The target was an HTH arsR-type domain-containing protein from the Terrabacteria group.

Target sequence: MTRPTGDDLVEVLAALANPLRLRIVATLAGGRDYVSHLAREIGISRPLLHMHLQRLEAAGLVVGTLELSADGKAMKYYEVAEFDVRLTASTLAEAAQTLTDPEKGPGRKERS

Starting antibody Fv, numbered sequentially along each chain: VH: QITLKESGPTLVKPTQTLTLTCTVSGFSVSTSIVHWIRQPPGKALEWLGVINDEGLKFYNAAFMSRLTITKDNSKNQVVLTMNNMDPVDTATYYCARDFLGKVYFDYWGQGTLVTVSS VL: DIQMTQSPSSLSASVGDRVTITCKASQDIYDELAWYQQKPGKAPKLLIYDASTRFTGVPDRFSGSGYGTDFTFTISSLQPEDIATYFCQQADGNPATFGQGTKLEIK

All structures and effects on binding described here were predicted by computation, and none was measured.

## Round 1

The first replacement was F to A at heavy-chain position 58, in CDR-H2, where the ring lay against target P47, H50, M51 and Q54. It was predicted to be neutral, and the starting design remained the parent sequence. A58 only grazed target P47 and M51, and heavy-chain V50 lost contact with target M51. The ring's broad contact apparently brought little net benefit.

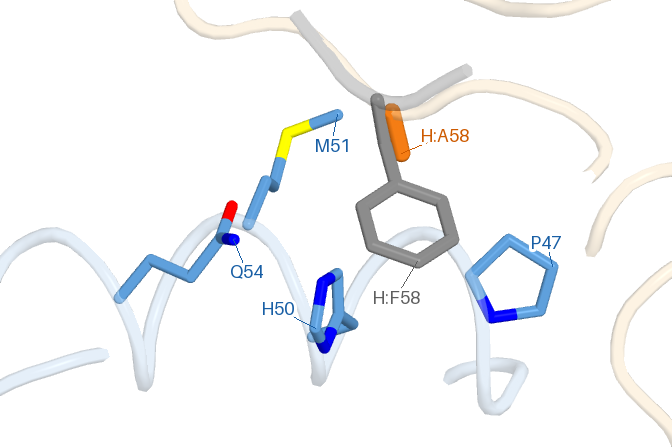
F to A at heavy-chain position 58, with the old side chain in gray, the new one in orange, and target P47, H50, M51 and Q54 in blue. Throughout, dashed lines are the polar contacts of just the one model drawn; the text goes by what most predictions agree on, which may be fewer bonds.

## Round 2

Two heavy-chain replacements were combined, E to Y at position 54 and K to W at position 57. E54 had a hydrogen bond to target N18 and a salt bridge with target R21, while K57 brushed target M51 and Q54. Predicted affinity was far lower, and the pair was dropped. The complex could not be modelled reliably. Losing the charge pair was a plausible cause, although the bulky tryptophan may have contributed.

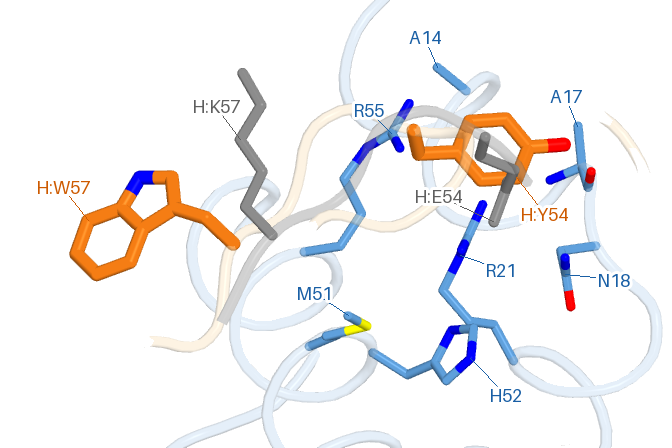
Heavy-chain E to Y at position 54 and K to W at position 57, overlaid on the parent pose with target A14, A17, N18, R21, M51, H52 and R55.

## Round 3

This round paired I to R at heavy-chain position 33 with E to D at light-chain position 32. The isoleucine had rested against target L48, and the glutamate had marginal contact with target R40. The variant underperformed severely in silico and was discarded. Its placement on the target was uncertain. A long, charged arginine probably suited the leucine surface poorly, but neither replacement was tested alone.

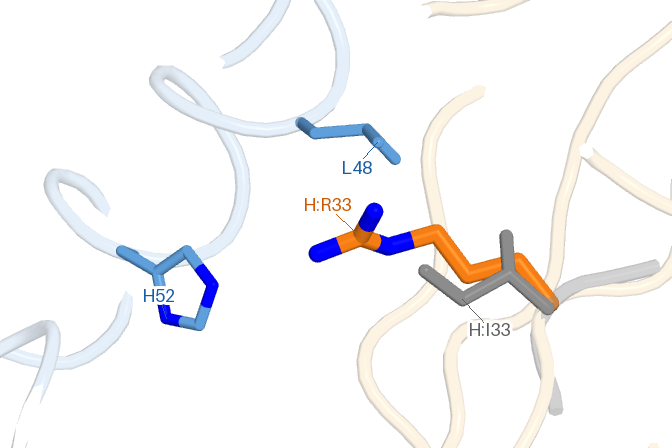
I to R at heavy-chain position 33, overlaid on the parent pose with target L48 and H52.

## Round 4

The replacements were K to V at heavy-chain position 102 and D to E at light-chain position 92. The lysine had skimmed target G43, S45 and L48, while the aspartate formed salt bridges with target R40 and R46. The pair was predicted to be strongly deleterious and was not kept. No dependable binding mode emerged. Glutamate's extra length may have misplaced the charge, or losing the lysine may have been responsible.

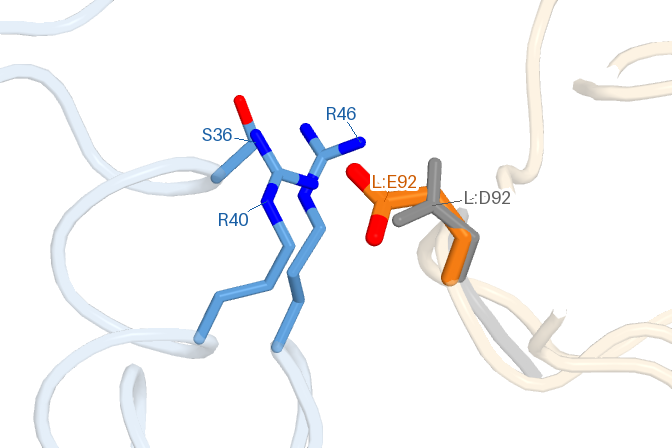
D to E at light-chain position 92, overlaid on the parent pose with target S36, R40 and R46.

## Round 5

V to I at heavy-chain position 103, in CDR-H3, accompanied D to G at light-chain position 31. The valine had contacted target S45, P47 and L48, whereas the aspartate had no persistent partner on the target. Predicted affinity was higher, and the variant became the parent sequence. Heavy-chain I103 retained only target S45, and light-chain G31 made no lasting contact. The contacts did not explain the gain, which could have come from either replacement.

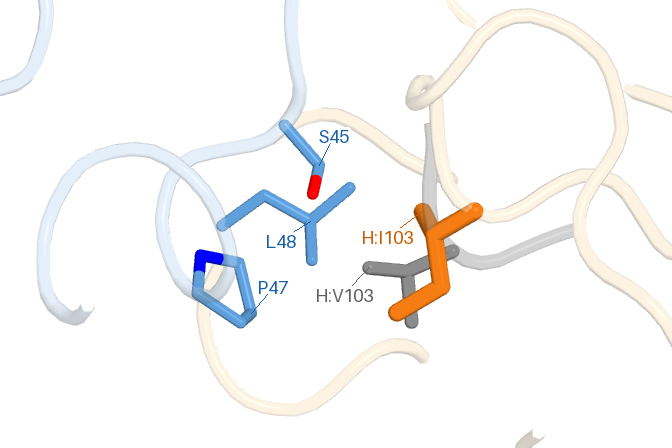
V to I at heavy-chain position 103, with target S45, P47 and L48.

## Round 6

Heavy-chain CDR-H3 received L to P at position 100 and K to H at position 102. Both old residues had lightly touched target G43, and the lysine also brushed target I44, S45 and L48. Predicted affinity fell sharply, so the parent sequence stood. The variant could not be placed with confidence. Proline may have distorted the loop, though its effect was inseparable from that of removing the lysine.

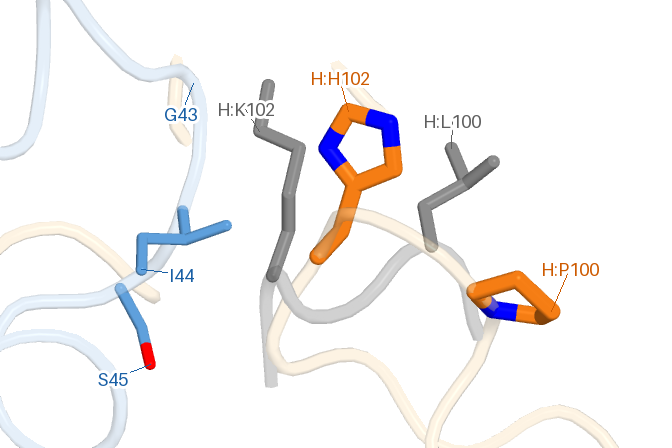
Heavy-chain L to P at position 100 and K to H at position 102, overlaid on the parent pose with target G43, I44 and S45.

## Round 7

In the heavy chain, F to A at position 58 was combined with I to S at position 103. In this parent, the phenylalanine lay against target P47 and H50, and the isoleucine against target S45. The variant greatly outperformed the parent sequence in silico, and both replacements were carried forward. A58 kept contact with target P47, while S103 formed a hydrogen bond to target S45. Matching one serine with another was a likely contributor, since the alanine alone had been neutral in round 1. That test used a different parent, however, so the credit remained uncertain.

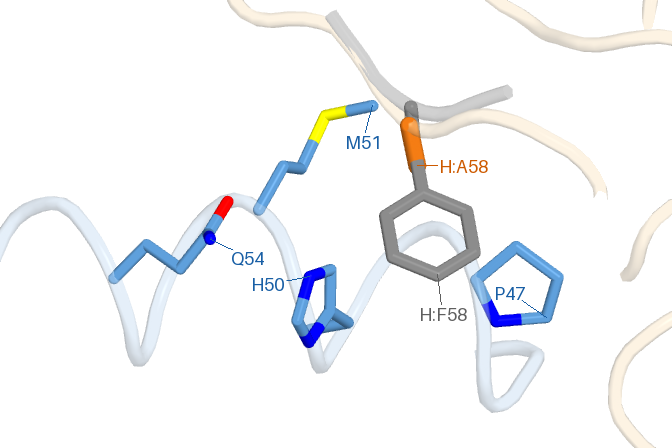
F to A at heavy-chain position 58, with target P47, H50, M51 and Q54.

## Round 8

A to S at heavy-chain position 58 altered a residue resting on target P47. Predicted affinity was essentially unchanged, and alanine was retained. The serine preserved that contact and added a hydrogen bond to the backbone of target P47. The bond may only have repaid the cost of removing water from the hydroxyl group.

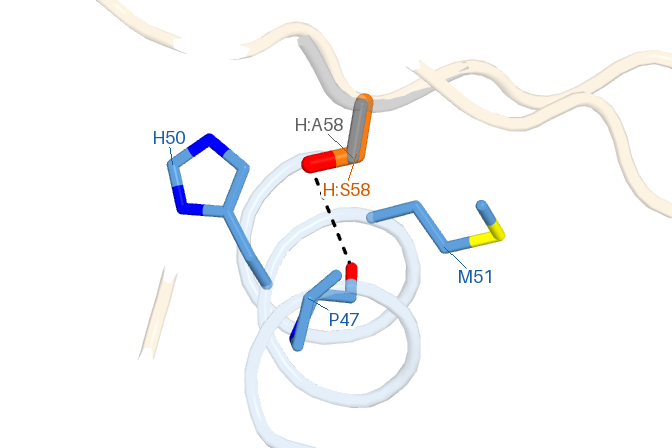
A to S at heavy-chain position 58, with target P47, H50 and M51.

## Round 9

I to G at heavy-chain position 33 changed the CDR-H1 residue adjoining target L48. The replacement was predicted to be deleterious and was not adopted. Glycine made no sustained contact with the target. Together with the arginine variant of round 3, this suggested that target L48 favored a substantial nonpolar partner here.

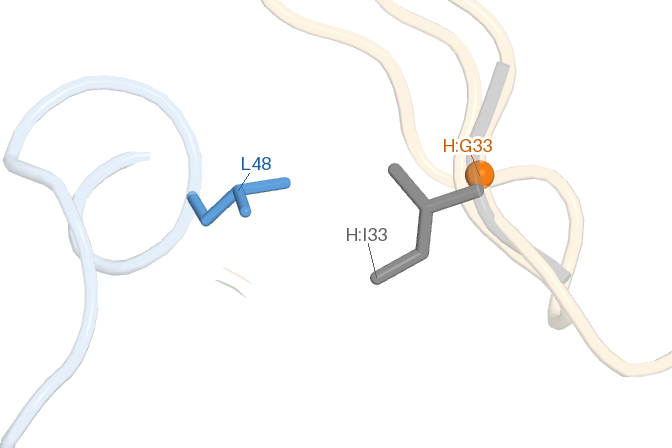
I to G at heavy-chain position 33, with target L48.

## Round 10

D to G at heavy-chain position 98 was paired with Y to V at light-chain position 30. The aspartate had grazed target L48, while the tyrosine lay along target R40 and hydrogen-bonded to it. Predicted affinity was much lower, and neither replacement was kept. The glycine had no stable target contact. The valine still touched target R40 but lacked the hydrogen bond, and light-chain D28 gained a backbone hydrogen bond with that arginine. Loss of the tyrosine's ring and hydroxyl, a looser CDR-H3, or both could have caused the decline.

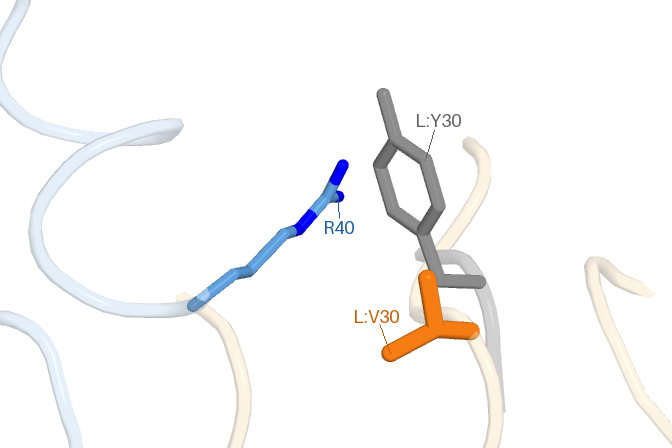
Y to V at light-chain position 30, with target R40.

## Round 11

The replacement was A to P at light-chain position 96, in CDR-L3, where alanine had no consistent target contact. It was predicted to be beneficial and entered the parent sequence. P96 settled against target P47, which also contacted heavy-chain W47 and A58 and light-chain N94. The added ring probably extended the nonpolar enclosure of the target proline and may have stiffened the loop.

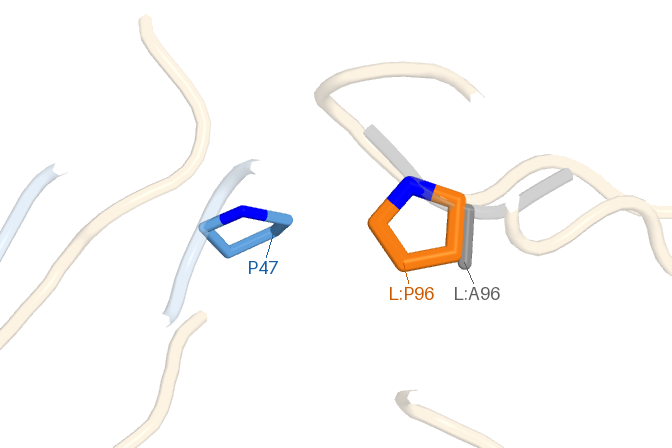
A to P at light-chain position 96, with target P47.

## Round 12

G to I at heavy-chain position 101 changed a residue that shared a backbone-to-backbone hydrogen bond with target S45. The variant performed about as well as the parent sequence in silico, and glycine stayed. Isoleucine kept the bond and added contact with target I44. The main-chain interaction appeared to matter more than the side chain.

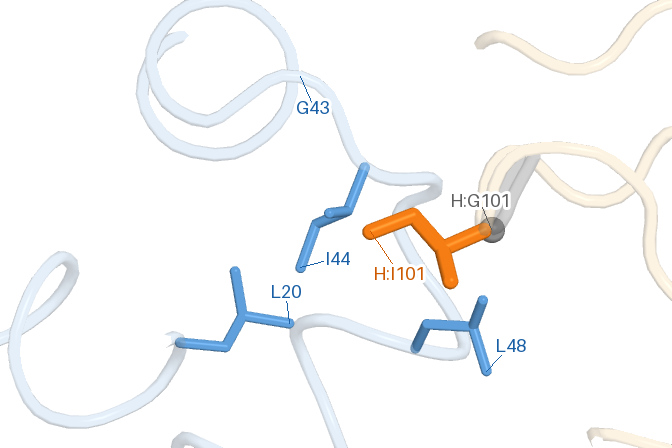
G to I at heavy-chain position 101, with target L20, G43, I44 and L48.

## Round 13

K to Q at heavy-chain position 102 replaced a side chain in glancing contact with target G43, S45 and L48. Predicted affinity was lower, and lysine was retained. Glutamine gained a hydrogen bond to the backbone of target G43, so the contacts did not account for the loss. The lysine's charge may have mattered, although it had no salt bridge to the target.

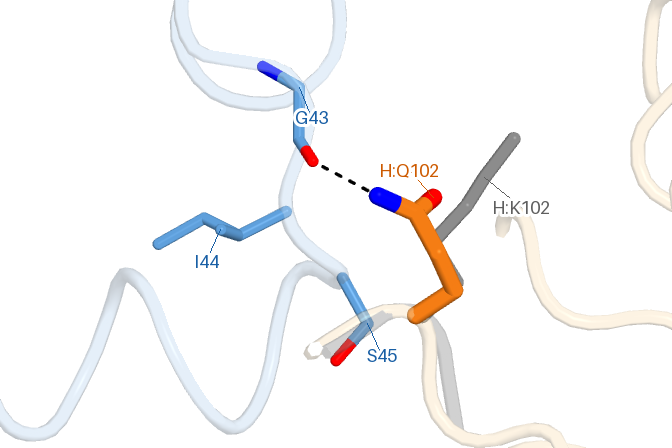
K to Q at heavy-chain position 102, with target G43, I44 and S45.

## Round 14

N to L at heavy-chain position 52 altered a CDR-H2 residue lying against target M51. The variant underperformed by a wide margin in silico and was set aside. Leucine contacted target L48, M51 and H52, and the binding pose shifted. Salt bridges appeared from heavy-chain D53 to target R21 and R55, and from light-chain D92 to target R46. However, heavy-chain I33 and V50 lost target L48, and heavy-chain W47 lost target P47. The bulkier residue seemed to displace hydrophobic contacts worth more than the new charge pairs.

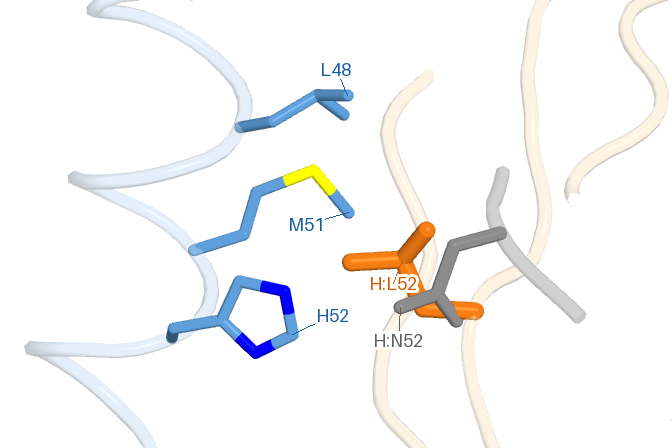
N to L at heavy-chain position 52, with target L48, M51 and H52.

## Round 15

G to F at heavy-chain position 101 again changed the residue whose backbone bonded to that of target S45. The replacement was predicted to be neutral and was not carried forward. Like isoleucine, phenylalanine maintained the bond and reached target I44. The site apparently had room for bulk but gained little from it.

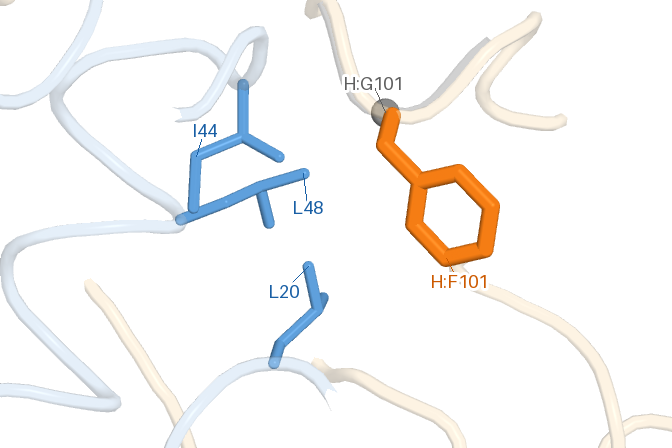
G to F at heavy-chain position 101, with target L20, I44 and L48.

## Round 16

K to F at heavy-chain position 102 replaced the lysine that skimmed target G43, S45 and L48. Predicted affinity was far lower, leaving the parent sequence unchanged. The ring lay against target G43, a contact that did not explain the drop. Every variant lacking this lysine had fared worse, consistent with a preference for a flexible, positively charged residue.

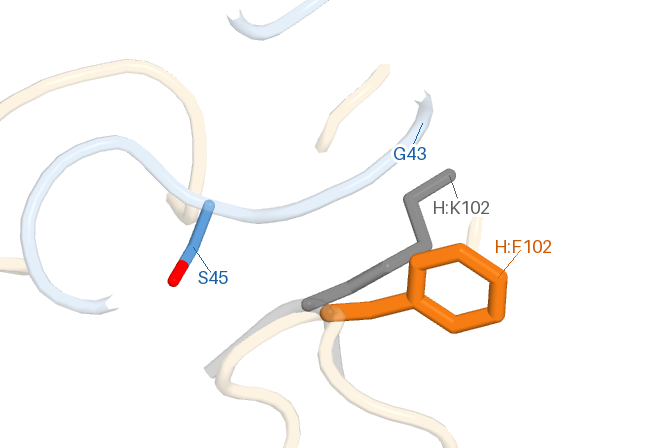
K to F at heavy-chain position 102, with target G43 and S45.

## Final design and predicted preferences

The best design came from round 11, with a confidently modelled interface and far higher predicted affinity than the start. It carried heavy-chain F to A at position 58 and V to S at position 103, and light-chain D to G at position 31 and A to P at position 96.

Final sequence: VH: QITLKESGPTLVKPTQTLTLTCTVSGFSVSTSIVHWIRQPPGKALEWLGVINDEGLKAYNAAFMSRLTITKDNSKNQVVLTMNNMDPVDTATYYCARDFLGKSYFDYWGQGTLVTVSS VL: DIQMTQSPSSLSASVGDRVTITCKASQDIYGELAWYQQKPGKAPKLLIYDASTRFTGVPDRFSGSGYGTDFTFTISSLQPEDIATYFCQQADGNPPTFGQGTKLEIK

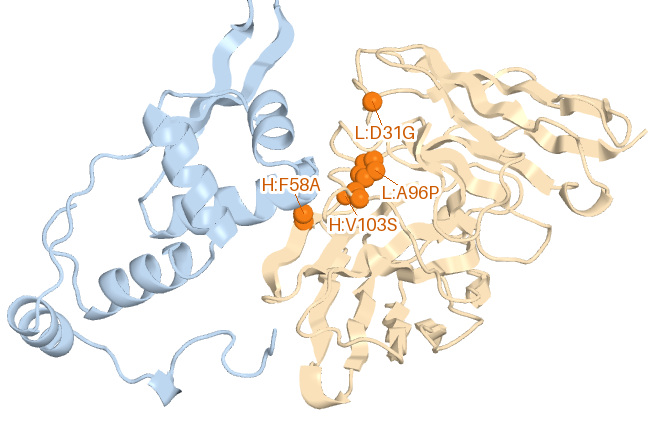
The final complex, with the target in pale blue, the binder in pale orange, and side chains differing from the start as orange spheres.

The predictions favored a largely nonpolar cradle for P47, L48 and M51 on the target helix, formed by heavy-chain I33, W47, V50 and L56 and light-chain P96. In the heavy chain, a small residue sufficed at position 58, and asparagine was preferred to leucine at position 52. Beside target loop residue S45, they favored a backbone hydrogen bond from heavy-chain position 101, lysine at 102 and probably a small hydroxyl side chain at 103.

Target R21 was matched by acidic heavy-chain E54, and target R40 by light-chain D92 and Y30, although these binder residues were changed only in paired replacements. The predictions argued against removing the hydrophobic side chain at heavy-chain position 33, replacing heavy-chain K102, or adding contacts at the expense of those around target P47 and L48.